# Antibody Fv variants against a UPF0033 domain-containing protein

The target was a UPF0033 domain-containing protein from Acetobacteraceae.

Target sequence: MNDALMPEQHNGTSATALDITAEKCPMTFVRTRLALDVLAPGGLLAVRLMGEEPHRNVSRSARALGHSIVADTPQPDGSVVLTIRKKEASPTPA

Starting Fv, with the heavy chain (HC) and light chain (LC) each numbered sequentially: VH: EVQLVQSGAEVKKPGSSVKVSCKASGGNFRYNAFSWVRQAPGQGLEWMGAIIPIFGKINYAQKFQGRVTITADESTSTAYMELSSLRSEDTAVYYCARRELDRPYIVYWGQGTLVTVSS VL: NFMLTQPHSVSESPGKTVTISCTRSSGRISNYFVQWYQQRPGSAPTTVIYENTKRPSGVPDRFSGSIDSSSNSASLTISGLKTEDEADYYCQSSEFFEPKMVFGGGTKLTVL

Computed backbone of the complex, before any changes:
Amino acid sequence: MNDALMPEQHNGTSATALDITAEKCPMTFVRTRLALDVLAPGGLLAVRLMGEEPHRNVSRSARALGHSIVADTPQPDGSVVLTIRKKEASPTPA
Amino acid sequence: EVQLVQSGAEVKKPGSSVKVSCKASGGNFRYNAFSWVRQAPGQGLEWMGAIIPIFGKINYAQKFQGRVTITADESTSTAYMELSSLRSEDTAVYYCARRELDRPYIVYWGQGTLVTVSS
Amino acid sequence: NFMLTQPHSVSESPGKTVTISCTRSSGRISNYFVQWYQQRPGSAPTTVIYENTKRPSGVPDRFSGSIDSSSNSASLTISGLKTEDEADYYCQSSEFFEPKMVFGGGTKLTVL
Repeated sequence: MNDALMPEQHNGTSATALDITAEKCPMTFVRTRLALDVLAPGGLLAVRLMGEEPHRNVSRSARALGHSIVADTPQPDGSVVLTIRKKEASPTPA
Repeated sequence: EVQLVQSGAEVKKPGSSVKVSCKASGGNFRYNAFSWVRQAPGQGLEWMGAIIPIFGKINYAQKFQGRVTITADESTSTAYMELSSLRSEDTAVYYCARRELDRPYIVYWGQGTLVTVSS
Repeated sequence: NFMLTQPHSVSESPGKTVTISCTRSSGRISNYFVQWYQQRPGSAPTTVIYENTKRPSGVPDRFSGSIDSSSNSASLTISGLKTEDEADYYCQSSEFFEPKMVFGGGTKLTVL
């Protein structure tokens, strides 16, 4: 199994890291969704991915779930780090 | 260890409904995807829809939207598929198919449930 | 949306090798897992290849799977053909963010 998740910086703010550059669909979706689900509201997930399809699809999935894309950073090796902010919790009526 | 056992064969009249069950054993039920796939006589495999209990996500093939209802009962580890407004072309073997959400991506199939729609 | 295209039928003699192709119409096949299922007459499908190339326990090593990125296709290869290999074979793949299973049309393998 891979190493434990390590924080990555985004404008001086720590983010949970996920590397899916070697993954195939639907694992790219599954792993991203599970990482977002355990994240605190407003928290940051930095997803490292490779290729146009994973990039487009992870971006669309995050937005469809109500999260936002706050950074999209190319890497020297051709990968991209996509930084996702988890949506805020919805108010719960009393 | 991983097993899927489906309910028995059914004979139905046109216009009625059928509900097929798929009891899963082994693994963690919530962390599985359950698909329903049918096969008419002499035909290929046709995906009808799926449920992922942990995500609360249910997807239906467009062809069946409005006629199919897929549910899961975690307390009994059972997935269900209900098809309404049956017609003769719905005569088929109905399979449940199960996989763990995370690796290994191995699909396990139930034994199949023959549903015959005849007047 | 995408389709998986398989030949309708293939045939070969016992002891020989057959290859069944599965071509993906859109999206790069190398970004997805491909599974292969065997279905004997009157039986449920069973997995013979998962994650492109891997065999479940109990599947003999004469079954192998491969991916060709340049033709955007997967292949199931069965060497040392036996009469019990006569069956329908389906490839299957998925889309990115849905649990949807997309099946090829199936290939009838006849062992002469």

All structures and binding effects described here were computed rather than measured.

## Step 1: LC E95R

LC E95R, in CDR-L3, was a large predicted loss. Glu95 had only grazed target Pro26, and with arginine the antibody could not be placed reliably on the target. So slight a contact did not explain the loss, though the longer, oppositely charged side chain may have disturbed the loop.

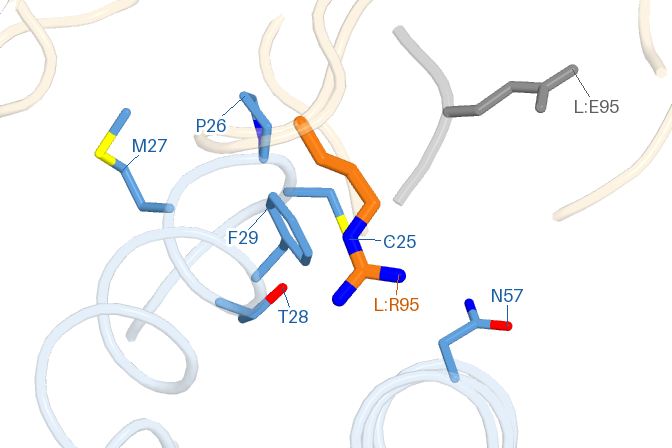
LC E95R laid onto the earlier pose near target Cys25, Pro26 and Phe29, with the old side chain gray, the new one orange and target residues blue. These views use one predicted model apiece and draw its polar contacts as dashes; the text counts only contacts that most of the models share.

## Step 2: HC R103N

HC R103N ranked far lower than the starting design. In CDR-H3, Arg103 had formed a salt bridge with target Glu23 and rested against Met27, despite the like charge of target Arg31 nearby. The variant had no dependable modelled complex. Short, neutral asparagine probably could replace neither the charge pairing nor the packing.

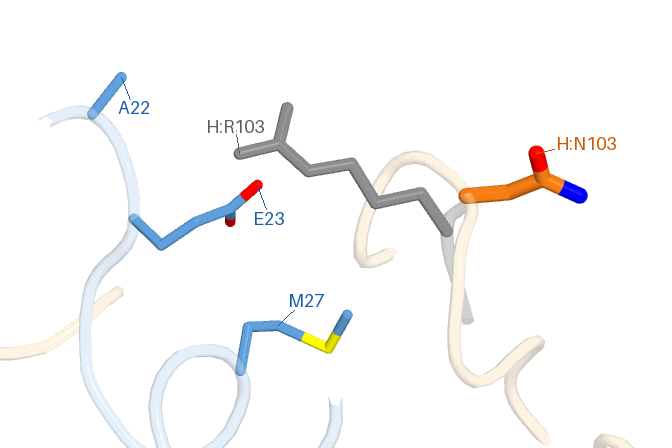
HC R103N beside target Ala22, Glu23 and Met27.

## Step 3: HC F55W

HC F55W, in CDR-H2, was predicted to boost binding and was carried forward. Phe55 had lain against target Arg33 and Leu34, with a backbone hydrogen bond to Arg33. Tryptophan lost that bond but extended the packing to Phe29 and Val30 and hydrogen-bonded to Asp37.

Its larger ring and NH donor seemed well suited to this helical surface, where nonpolar residues adjoin an acid. That apparently outweighed two contacts lost elsewhere: HC Leu101 against target Val30, and the salt bridge from HC Asp102 to target Arg31.

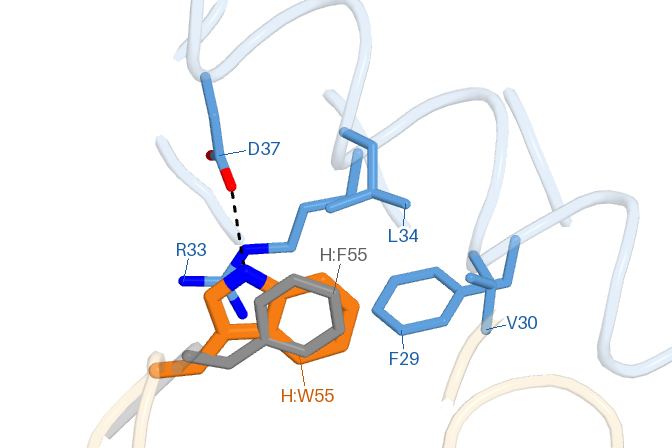
HC F55W with target Phe29, Val30, Arg33, Leu34 and Asp37.

## Step 4: HC W55N

HC W55N was expected to hurt badly relative to the best design so far. Where Trp55 had spanned the target helix from Phe29 to Asp37, asparagine left the binding geometry uncertain. Its amide can donate a hydrogen bond, but it probably offered too little reach and nonpolar surface.

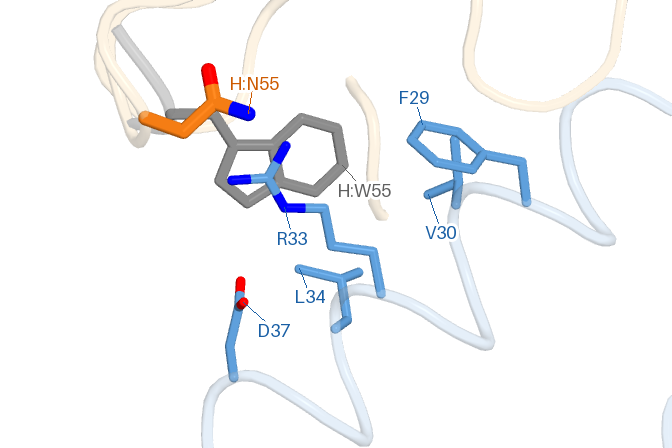
HC W55N laid onto the earlier pose beside target Phe29, Leu34 and Asp37.

## Step 5: HC W55D

HC W55D also brought a large predicted loss, and no convincing complex emerged. Aspartate removed both the ring that had covered the helix and the donor for target Asp37. Its negative charge may also have repelled that residue.

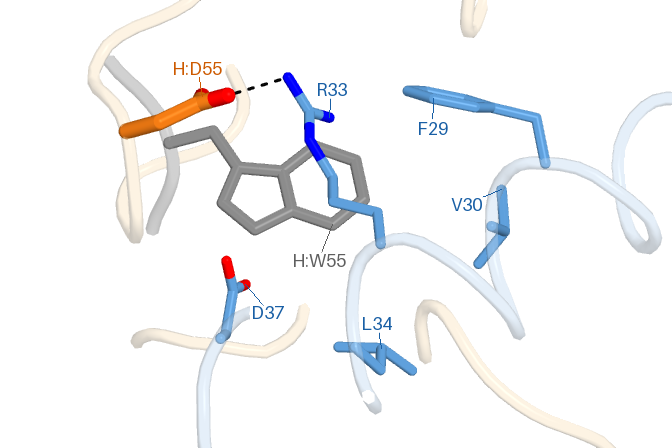
HC W55D near target Arg33, Leu34 and Asp37.

## Step 6: LC R28S

LC R28S, in CDR-L1, left the ranking essentially unchanged and was not kept. Arginine and serine both made a backbone hydrogen bond to target Glu53, suggesting that the side chain mattered little. Elsewhere, LC Glu98 gained contact with target Phe29, while HC Tyr105 lost contact with target Met27.

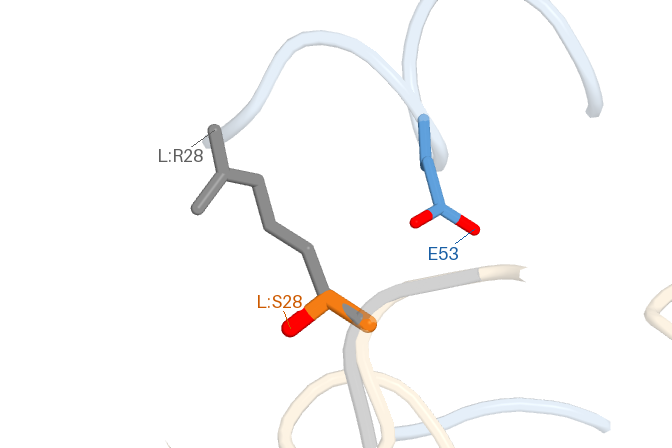
LC R28S next to target Glu53.

## Step 7: HC Y105W

HC Y105W was predicted to diminish binding sharply. Tyrosine and tryptophan at this CDR-H3 position both sat against target Pro26 and Met27, so the contacts did not explain the result. The bulkier ring may have fitted the available space poorly.

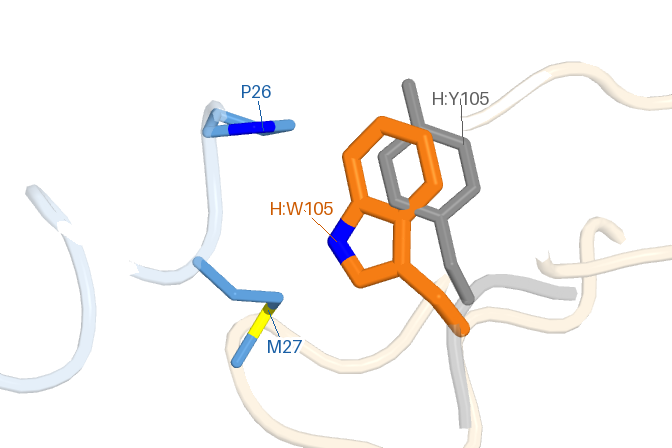
HC Y105W against target Pro26 and Met27.

## Step 8: HC W55Y

With HC W55Y, the design ranked far lower. The helix contacts of Trp55 gave way to an unreliable placement, so an aromatic ring alone was not enough. Since phenylalanine had packed here, tyrosine's hydroxyl may have been poorly accommodated, in addition to its ring covering less than tryptophan's.

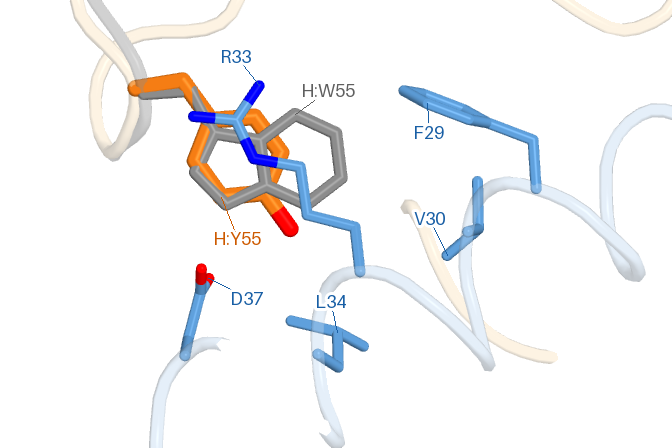
HC W55Y laid onto the earlier pose near target Val30, Arg33 and Leu34.

## Step 9: HC W55Q

HC W55Q was another large predicted loss, with no well-defined bound arrangement. Glutamine reaches further than asparagine, but its flexible, polar side chain was presumably no substitute for a broad ring over target Phe29, Val30 and Leu34. HC Trp55 stayed.

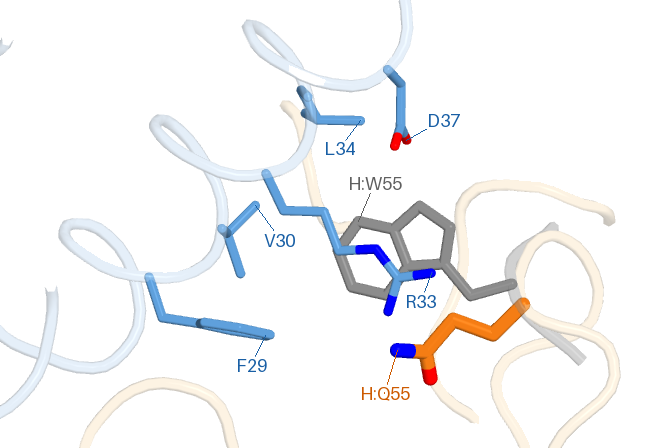
HC W55Q laid onto the earlier pose beside target Phe29, Val30 and Leu34.

## Step 10: HC Y105I

HC Y105I was expected to hurt, though less than tryptophan at the same position. Isoleucine kept the contact with target Pro26 but lost Met27. The shorter, branched side chain probably could not span both, and tyrosine was retained.

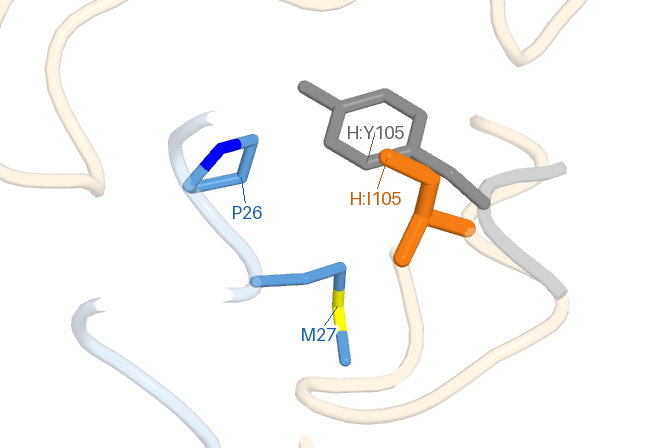
HC Y105I with target Pro26 and Met27.

## Step 11: LC F97Q

LC F97Q, in CDR-L3, gave a predicted gain and joined HC F55W in the best design so far. Phe97 had touched target Ser61, whereas glutamine lay against target Phe29. A flexible, polar residue may have suited the surroundings of Ser61 better than a hydrophobic ring.

Other contacts shifted too, so the cause may not have been purely local. HC Leu101 regained target Val30, and LC Phe33 met target Glu23. The gain came even though LC Glu51 now sat near the like-charged Glu23, and HC Arg103 lost both its salt bridge to that residue and its contact with target Met27.

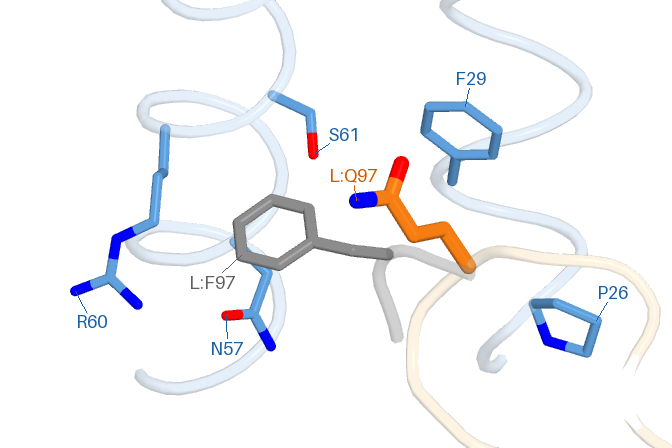
LC F97Q among target Phe29, Asn57, Arg60 and Ser61.

## Step 12: LC Y32W

LC Y32W ranked lower and was dropped. In CDR-L1, Tyr32 had rested on target Cys25 and hydrogen-bonded to Glu53. Tryptophan touched both but made no such bond. LC Arg28 also lost its backbone bond to Glu53, LC Asn31 its contact with target Pro54, and HC Trp55 its contact with target Phe29. The larger ring may have nudged the wider interface out of place.

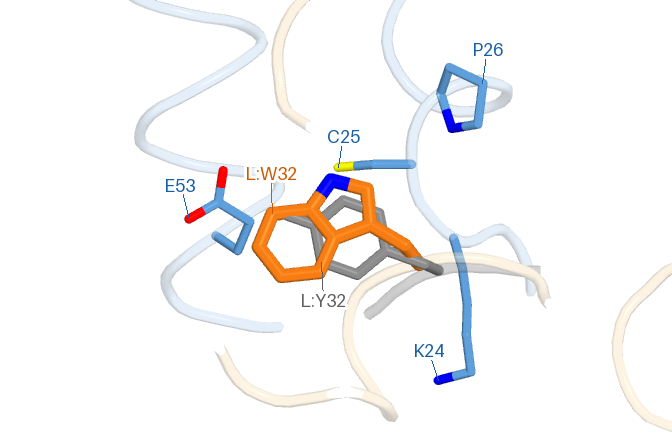
LC Y32W near target Cys25 and Glu53.

## Step 13: LC F33Y

LC F33Y was expected to help and was carried forward. Phe33, in CDR-L1, had packed along target Glu23, Lys24 and Met27, with a main-chain hydrogen bond to the backbone of Cys25. Tyrosine preserved all of this and added a hydrogen bond to Glu23. Its hydroxyl likely gave that acid a partner at no cost in packing.

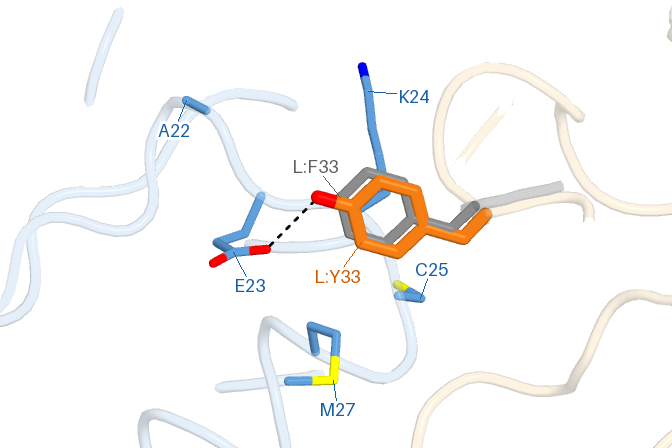
LC F33Y beside target Glu23, Lys24, Cys25 and Met27.

## Step 14: LC Y33W

LC Y33W ranked about level with the best design so far, so tyrosine stayed. Tryptophan reproduced the packing, the backbone bond with target Cys25 and the hydrogen bond to Glu23. The site appeared to accept either size of ring carrying a donor.

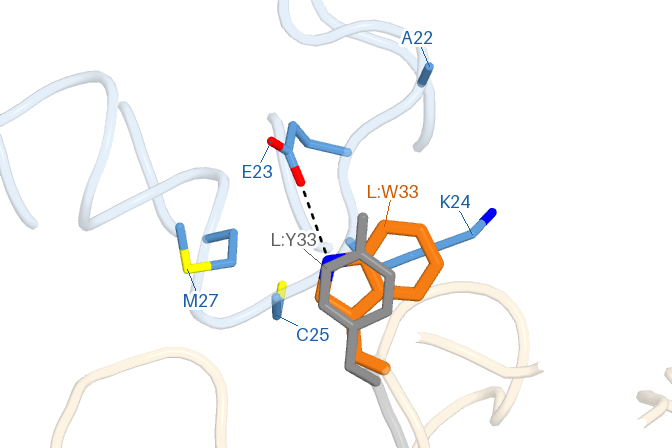
LC Y33W with target Glu23, Lys24, Cys25 and Met27.

## Step 15: LC Y33R

LC Y33R was predicted to diminish binding greatly. Tyr33 had both packed on the target and bonded to Glu23, but the arginine variant yielded no trustworthy complex. Although arginine could in principle pair with Glu23, aromatic packing seemed to matter more, and target Lys24 may have repelled the added charge.

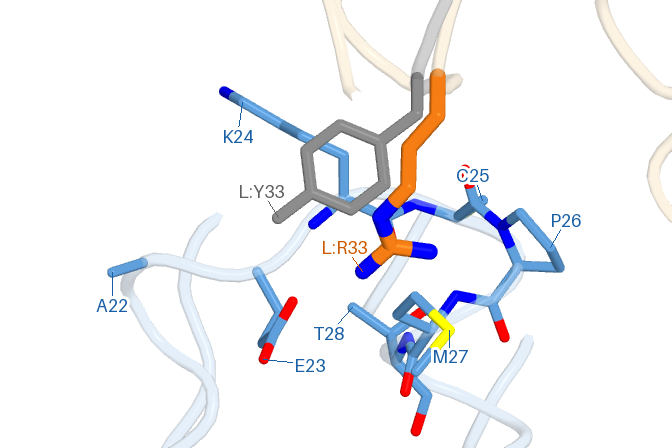
LC Y33R laid onto the earlier pose near target Glu23, Lys24 and Met27.

## Final design

The best design overall carried HC F55W + LC F33Y + LC F97Q and ranked far higher than the start.

Final sequence: VH: EVQLVQSGAEVKKPGSSVKVSCKASGGNFRYNAFSWVRQAPGQGLEWMGAIIPIWGKINYAQKFQGRVTITADESTSTAYMELSSLRSEDTAVYYCARRELDRPYIVYWGQGTLVTVSS VL: NFMLTQPHSVSESPGKTVTISCTRSSGRISNYYVQWYQQRPGSAPTTVIYENTKRPSGVPDRFSGSIDSSSNSASLTISGLKTEDEADYYCQSSEFQEPKMVFGGGTKLTVL

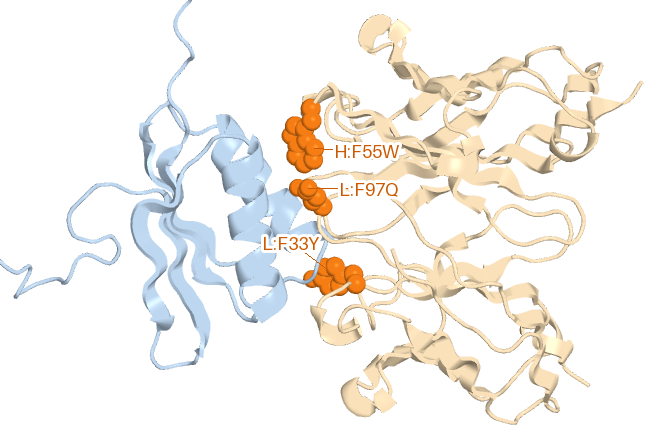
The whole final complex, with the target pale blue, the binder pale orange and the side chains that differ from the start as orange spheres.

## What this target wants from a binder

The predictions favored aromatic residues matched to each site. The target helix from Phe29 to Asp37 was best served by HC Trp55, with its broad nonpolar face and a donor for Asp37. Target Pro26 and Met27 suited HC Tyr105. Along the target loop from Glu23 to Cys25, LC position 33 did best with tyrosine or tryptophan, each able to pack and to bond with Glu23.

Polar contacts completed the modelled interface. LC Tyr32 hydrogen-bonded to target Glu53, and LC Gln97, preferred over phenylalanine, touched target Phe29 and bonded to Ser61 in the final model. CDR-L1 also made backbone hydrogen bonds with target Lys24, Cys25 and Glu53, and at LC position 28 serine served about as well as arginine.

The predictions argued against asparagine, aspartate, glutamine or tyrosine at HC 55, isoleucine at HC 105, and arginine at LC 33 or LC 95. Asparagine at HC 103 was also disfavored, although it was tested only while Arg103 still held its salt bridge. Extra bulk was no general remedy: tryptophan ranked lower at HC 105 and LC 32, and ranked higher only where it widened the packing and reached a new hydrogen-bond partner.